Interviewer: The target is the GST C-terminal domain of FtsZ-localized protein A from Caulobacter vibrioides: DPAERAEARRLLQWFDRKFDNEVNGFLLHEKMEKRLLRMGAPDLAALRQGREALRMHLGYIESLLQTRDWLAGRRMSLADFAAAAHLSVIDYFGDVPWKDFQAAKTWYMKLKSRPCFRPILADRWPGLAPAAHY

The starting binder is a nanobody: EVQLVESGGGLVQPGGSLRLSCAASGFTPIALYESWVRQAPGKGLEWIGRINFSGNTNYNPSLQSLVTISRDNSKNTLYLQMNSLRAEDTATYYCARIPPDGGELLDYWGQGTTVTVSS

Here is the predicted structure of the unmutated complex.
Amino acid sequence: DPAERAEARRLLQWFDRKFDNEVNGFLLHEKMEKRLLRMGAPDLAALRQGREALRMHLGYIESLLQTRDWLAGRRMSLADFAAAAHLSVIDYFGDVPWKDFQAAKTWYMKLKSRPCFRPILADRWPGLAPAAHY
Amino acid sequence: EVQLVESGGGLVQPGGSLRLSCAASGFTPIALYESWVRQAPGKGLEWIGRINFSGNTNYNPSLQSLVTISRDNSKNTLYLQMNSLRAEDTATYYCARIPPDGGELLDYWGQGTTVTVSS
């Protein structure tokens, strides 16, 4: 379906650029890269900014899922994979506020159970245990 | 196991350009994030930037105007393009996969490729 393919491309670009810049540019950088390179403690203002952006993006996912089985429509697409992959890195640290976003959580858990997604979840960072639910 | 091998370094004059390569041996179907770092003689590690699995990049603000990170998925190769090089860019350049295991950062990157910027 051309309309779903176009929507999937739009959402893929949304998560790979806007989410990556607004959320990962703060949360991933402050919590993972600075730790691995020993660049000091996380900047609390940057963490707040990234967490606020994360909540806005989760709200957007919730709004899409009100009328769709998957982010771009009736079928799973690369958009779902991209969004879930970005979220999985943040989920590793326990920073995703799933309690406030139940539809997004249900959607994410469906993706988490798929064989093509499991290799991402198997990655472990030394000295950095994943959150218990991960 | 995946091994990362950096290449493309060498001697270059100030103002010059170089493109460094990082080849991964073996198959790595999912590398969520890959990074370039450098270490100038006698100094600590400096983060250059990161690229995600779809090609979006984030850079160290102090280097952003000088560098471009890209990836060729068909060759499983990561690139660092450097322009307008200065003597202060003399360093050993490493590529790294995030996350590393419990060892030192060098356990997840190769031996590096050395860039010397000199007249």
């Amino acid at each position: 379906d051309p309309a779903e393919r176009a929507e999937a491309r739009r959402l893929l670009q949304w998560f790979d650029r806007k989410f990556d810049n607004e959320v990962n540019g703060f949360l991933l950088h402050e919590k993972m890269e600075k730790r691995l390179l020993r660049m000091g403690a996380p900047d609390l203002a940057a963490l707040r900014q990234g967490r606020e952006a994360l909540r806005m993006h989760l709200g957007y996912i919730e709004s899409l899922l009100q009328t769709r089985d998957w982010l771009a429509g009736r079928r799973m697409s690369l958009a779902d994979f991209a969004a879930a992959a970005h979220l999985s890195v943040i989920d590793y640290f326990g920073d995703v506020p799933w309690k406030d976003f139940q539809a997004a959580k249900t959607w994410y858990m469906k993706l988490k159970s798929r064989p093509c997604f499991r290799p991402i979840l198997a990655d472990r960072w030394p000295g950095l245990a994943p959150a218990a639910h991960y | 196991e995946v091994q990362l091998v950096e290449s493309g370094g060498g001697l270059v004059q100030p103002g010059g350009s170089l493109r460094l390569s990082c080849a991964a041996s073996g198959f790595t179907p999912i590398a969520l994030y890959e990074s370039w770092v450098r270490q100038a003689p006698g100094k600590g590690l400096e983060w250059i930037g990161r690229i995600n699995f779809s090609g979006n990049t984030n850079y160290n603000p102090s280097l952003q105007s000088l560098v471009t990170i890209s990836r060729d998925n068909s060759k499983n190769t990561l690139y660092l393009q450097m322009n307008s090089l200065r003597a202060e860019d003399t360093a050993t350049y490493y590529c790294a996969r995030i996350p590393p295991d419990g060892g030192e950062l060098l356990d997840y990157w190769g031996q590096g490729t050395t860039v010397t910027v000199s007249s």

Where is the site?

Designer: It spans helical target residues from Asp16 to Leu37 and Ala85 to Phe93, plus loops at Met39 and around Trp125. Numbering runs sequentially along each chain, without an antibody scheme. All structures and binding outcomes here are computed, with nothing measured experimentally.

Interviewer: The first trial combines Arg50Gln and Asn56Asp in the binder's CDR2 loop with Gly102Asp in CDR3. What happens?

Designer: The start, our baseline, has no reliable pose to read contacts from. The result is a predicted loss. The binder becomes more negative, but no structure ties that to the outcome.

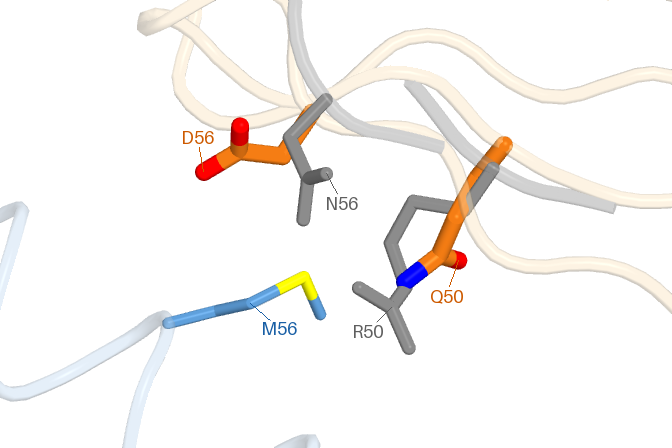
Arg50Gln and Asn56Asp near target Met56, with old side chains gray, new ones orange and target residues blue. Dashes in these pictures mark polar contacts in a single prediction; the discussion ignores those that don't recur across predictions.

Interviewer: And Asn56Tyr alone?

Designer: Predicted binding is about the same, and the aromatic ring leaves the pose unsettled.

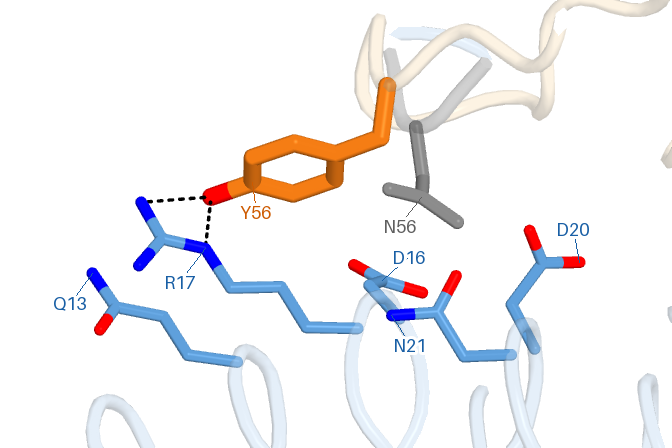
Asn56Tyr near target Arg17, Asp20 and Asn21.

Interviewer: What about Pro100Leu in CDR3?

Designer: Probably a predicted loss, with no dependable contacts to explain it.

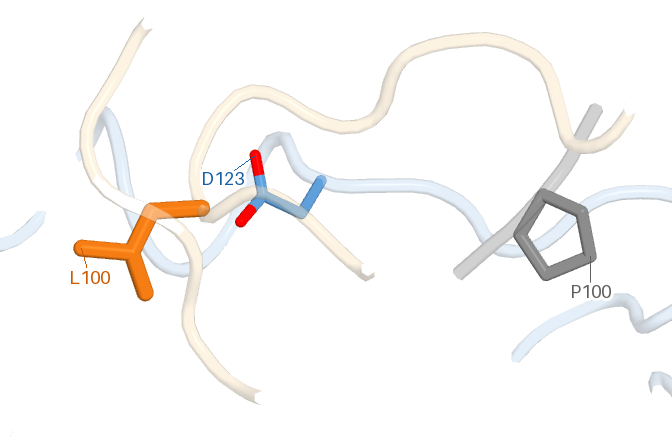
Pro100Leu near target Asp123.

Interviewer: Tyr33Trp in CDR1, with Pro99Gly and Asp101Glu in CDR3?

Designer: The prediction hardly moves, and the binder's placement stays uncertain.

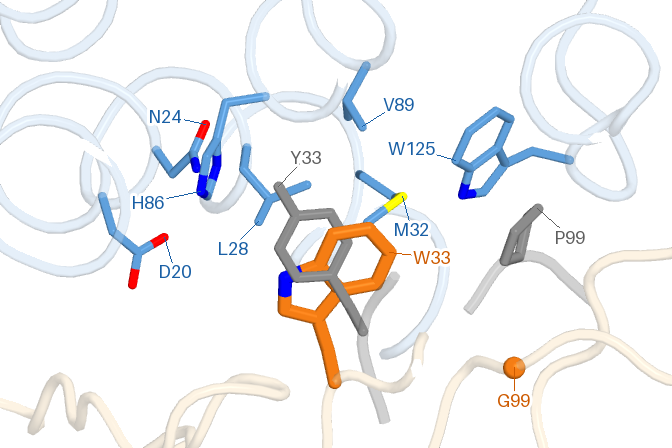
Tyr33Trp and Pro99Gly near target Asn24, Met32 and Trp125.

Interviewer: Does Ile30Ser in CDR1 matter?

Designer: The smaller, polar residue makes little predicted difference to this poorly placed binder.

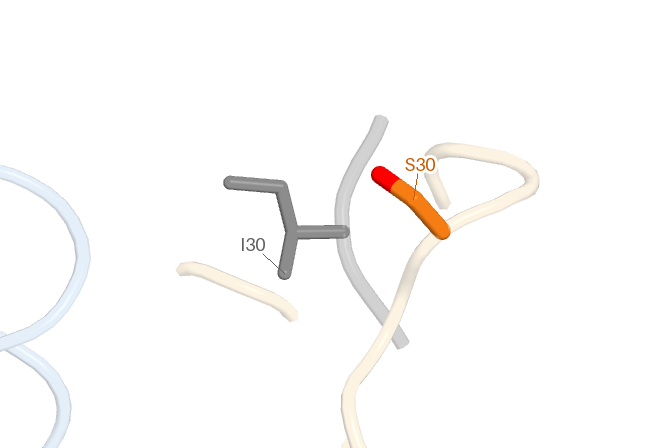
Ile30Ser, with no target residue close enough to draw.

Interviewer: Asn52Ser with Ser54Thr, in CDR2?

Designer: That design is predicted to bind more weakly. Without a trustworthy pose, the cause is unclear.

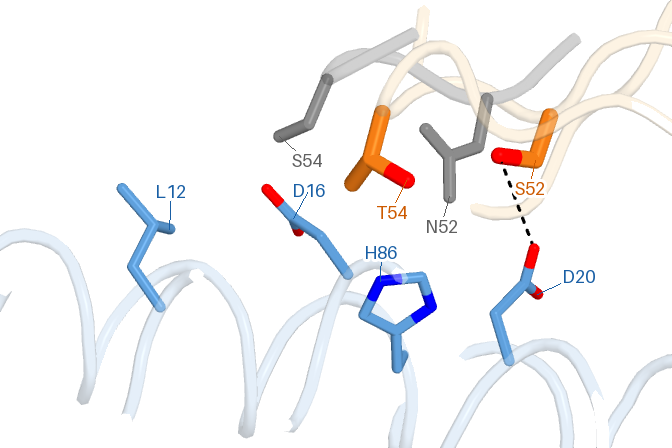
Asn52Ser and Ser54Thr near target Asp16, Asp20 and His86.

Interviewer: Ala31Ser in CDR1 with Ile98Leu in CDR3?

Designer: A predicted gain, and the new baseline. A pose emerges in which Leu98 rests against target Glu33 and Leu36, while Ser31 has no lasting contact. Leucine's shape may suit that helix, though the substitutions are not separated.

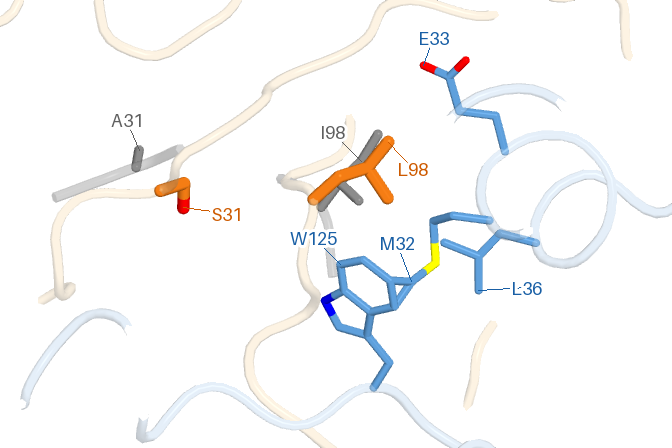
Ala31Ser and Ile98Leu near target Glu33, Leu36 and Trp125.

Interviewer: What of Thr57Ile in CDR2 with Pro99Gly?

Designer: Thr57 grazes target Asn21, and Pro99 lies against target Asp123 and Trp125. The pair brings a large predicted gain and is kept. Neither new residue holds a contact, but the pose shifts, bringing binder Leu32 and Tyr33 onto target Met32. Glycine's flexibility may allow this, although an earlier combination containing it was neutral.

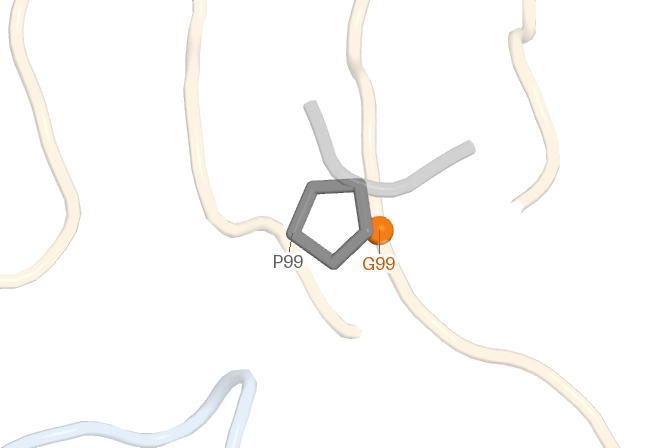
Pro99Gly, with no target residue close enough to draw.

Interviewer: Now Ile30Ser together with Leu98Ile?

Designer: Ile30 touches target Pro126, and Leu98 covers target Glu33, Leu36 and Leu37. The predicted loss is large, and the pose becomes unreliable again. Ile30 may offer useful nonpolar contact once the binder is seated, but either substitution could be responsible.

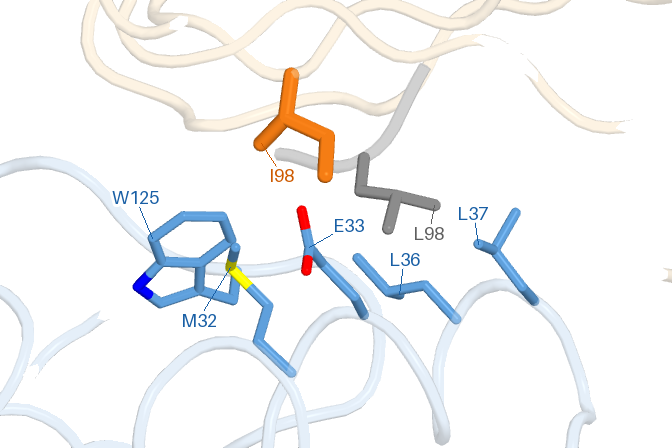
Leu98Ile near target Glu33, Leu36 and Leu37.

Interviewer: And Ser54Thr by itself?

Designer: Ser54 sits against target Asp16 and hydrogen-bonds to its backbone. With threonine, the design is predicted to bind far more weakly and has no settled pose. The extra methyl may be awkward in this particular baseline.

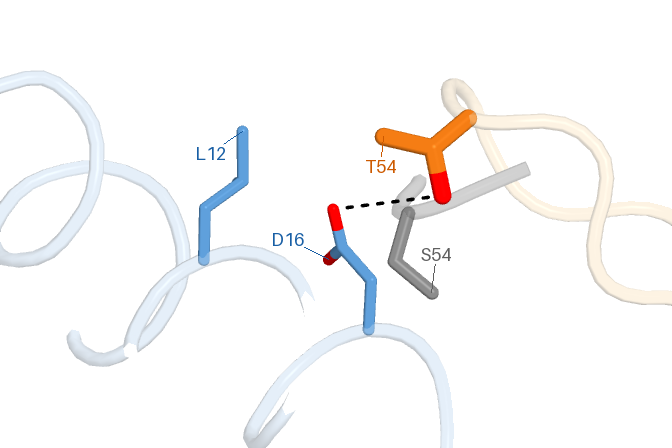
Ser54Thr near target Leu12 and Asp16.

Interviewer: Ser54Val with Leu98Ile, then?

Designer: The old residues meet target Asp16 and the Leu36 patch, respectively. Predicted binding is roughly level, so the baseline stays. Valine cannot make serine's hydrogen bond but contacts target Asp16, His86 and Trp125, while Ile98 keeps the patch and adds target Met32. New packing may offset lost bonds, and branching at 54 is evidently tolerable in some settings.

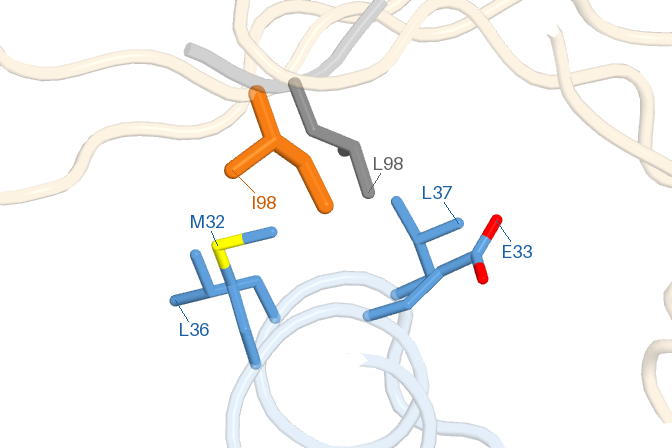
Leu98Ile near target Met32, Glu33, Leu36 and Leu37.

Interviewer: What about Ser54Thr with Pro100Ile and Leu106Val in CDR3?

Designer: Ser54 bonds to target Asp16, Pro100 has no stable partner, and Leu106 brushes target Leu36. This is a predicted gain, and all three carry forward. Thr54 keeps the bond and adds target Trp125, Ile100 reaches target Tyr92, and Val106 remains marginal. The added nonpolar contact may help. Since threonine alone fared badly, its effect seems to depend on its companions.

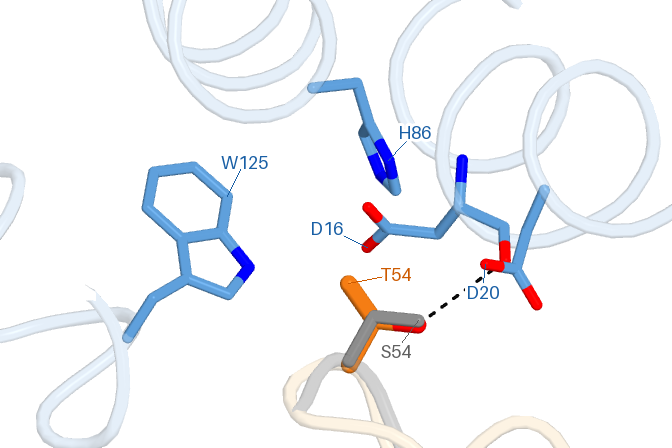
Ser54Thr near target Asp16, His86 and Trp125.

Interviewer: Asn58Ile, in CDR2?

Designer: Asn58 hydrogen-bonds to target Asn21. The isoleucine version is predicted to bind more tightly and becomes the baseline. Ile58 only skims the target, but binder Arg50 gains a salt bridge to target Asp20, and binder Asn56 meets target Arg17. Better placement of these neighbours may outweigh the hydrogen bonds given up.

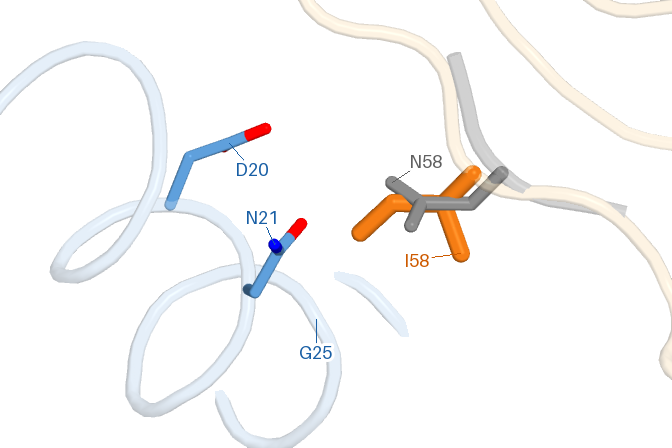
Asn58Ile near target Asp20, Asn21 and Gly25.

Interviewer: Phe53Trp in CDR2 with Leu98Arg?

Designer: Phe53 nestles among target Ala85, His86, Val89 and Trp125, and Leu98 covers its usual patch. A large predicted loss follows. Trp53 extends to target Gly127 and Leu128, and Arg98 forms a salt bridge with target Glu33, but binder Tyr33 and Arg50 lose that glutamate. The larger side chains may disturb their neighbours, so a new salt bridge is no guarantee.

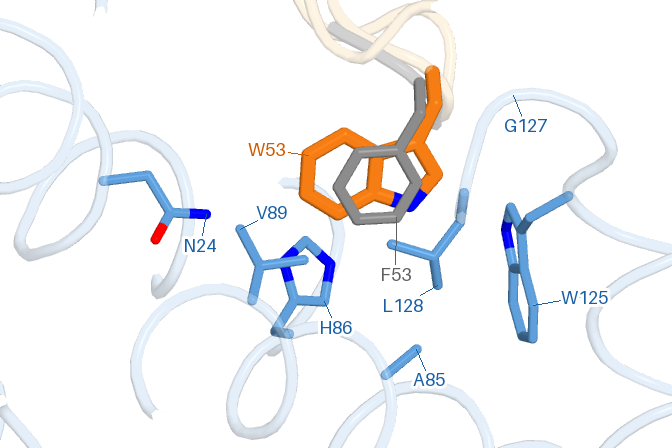
Phe53Trp near target His86, Val89 and Trp125.

Interviewer: And going smaller, with Leu32Ala in CDR1 and Phe53Ala?

Designer: Leu32 contacts target Met32 and Val89, beside Phe53's patch. This design is predicted to bind much more weakly. Ala32 and Ala53 touch only target Gly127 and Pro126, respectively, and binder Ser35 and Trp47 lose their hydrogen bonds to target Glu33. Together, the alanines probably leave too little hydrophobic bulk to seat the binder.

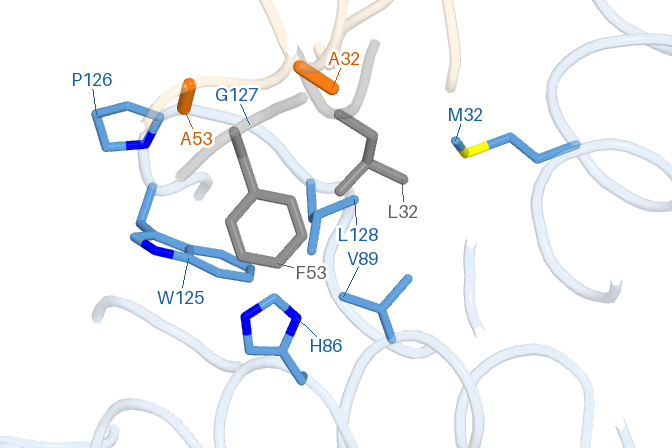
Leu32Ala and Phe53Ala near target Met32, Val89 and Pro126.

Interviewer: Ser31Asn with Val106Trp?

Designer: Ser31 just reaches target Gly127, as Val106 does target Leu36. The pair gives a predicted loss. Both replacements stay peripheral, yet binder Leu32 leaves target Val89 and binder Phe53 leaves target His86, suggesting an indirect cost of the added bulk.

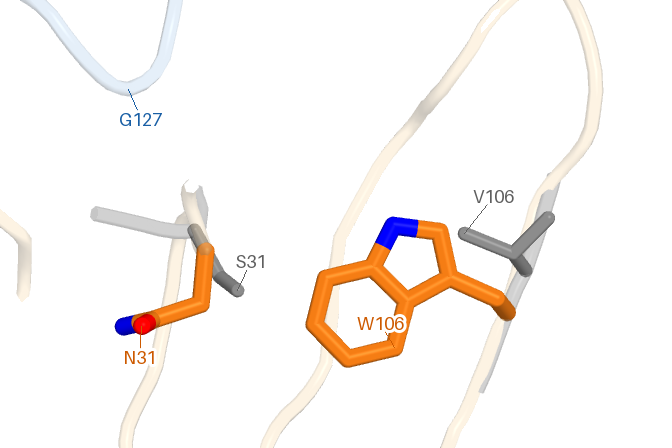
Ser31Asn and Val106Trp, with target Gly127.

Interviewer: Tyr33Leu, with Asp107Ala in CDR3?

Designer: Tyr33 leans on target Met32 and Glu33, and Asp107 on target Leu36. Here there is a predicted gain, and both are kept. Leu33 retains target Glu33, Ala107 retains target Leu36, and binder Ile58 settles against target Asp20. Removing a charge beside leucine may help, as might the smaller residue at 33.

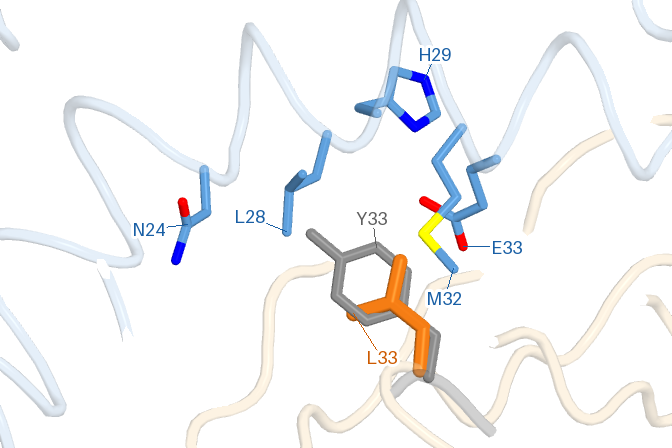
Tyr33Leu near target His29, Met32 and Glu33.

Interviewer: Gly99Trp with Ile100Met?

Designer: Gly99 lightly touches target Met32 and Leu36, and Ile100 contacts target Tyr92. Predicted binding is essentially unchanged, so the baseline stands. Trp99 hydrogen-bonds to the backbone of target Ala129 and meets Pro130 and Ala131, while Met100 spans target Val89 and Tyr92. Binder Leu32 and Leu98 lose some packing, perhaps cancelling the benefit.

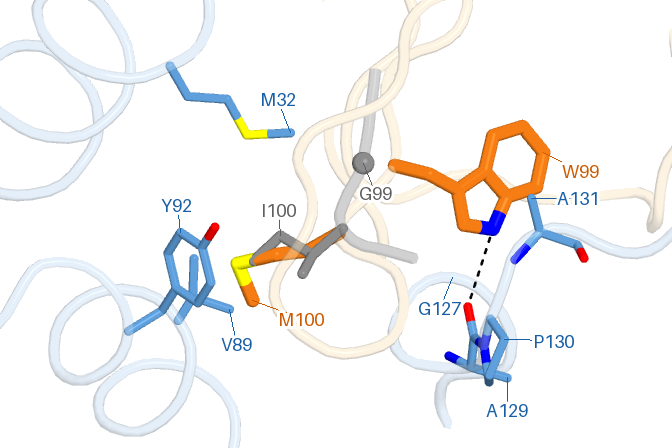
Gly99Trp and Ile100Met near target Tyr92, Ala129 and Pro130.

Interviewer: Which design comes out best overall?

Designer: The one carrying Ala31Ser, Tyr33Leu, Ser54Thr, Thr57Ile, Asn58Ile, Ile98Leu, Pro99Gly, Pro100Ile, Leu106Val and Asp107Ala. It has a confident modelled interface and is predicted to bind far more tightly than the start: EVQLVESGGGLVQPGGSLRLSCAASGFTPISLLESWVRQAPGKGLEWIGRINFTGNIIYNPSLQSLVTISRDNSKNTLYLQMNSLRAEDTATYYCARLGIDGGELVAYWGQGTTVTVSS

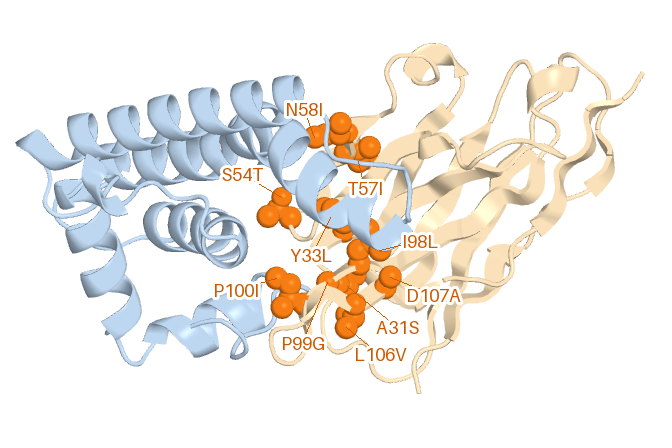
The final complex, with the target pale blue, the binder pale orange and changed side chains as orange spheres.

Interviewer: So what does this target want from a binder?

Designer: The predictions favor well-fitted hydrophobic side chains. Binder Leu32 and Phe53 cover target Met32, His86, Val89, Trp125 and Leu128. Binder Leu98, Ala107 and Trp109 cover target Leu36 and Leu37, while binder Ile100 and Leu105 meet target Tyr92. The binder's framework residues Leu45 and Trp47 rest on target Met39.

They also favor polar partners for the target's acids: binder Arg50, Asn52 and Asn56 for Asp20, and binder Ser35 and Trp47 for Glu33. At binder position 58, isoleucine is preferred to asparagine despite the lost hydrogen bond.

The binder changes to avoid are shrinking 32 and 53 together, pairing tryptophan at 53 with arginine at 98, serine at 30 with isoleucine at 98, and enlarging 31 and 106 together. Position 54 depends on context, and a wider contact surface alone does not ensure tighter predicted binding.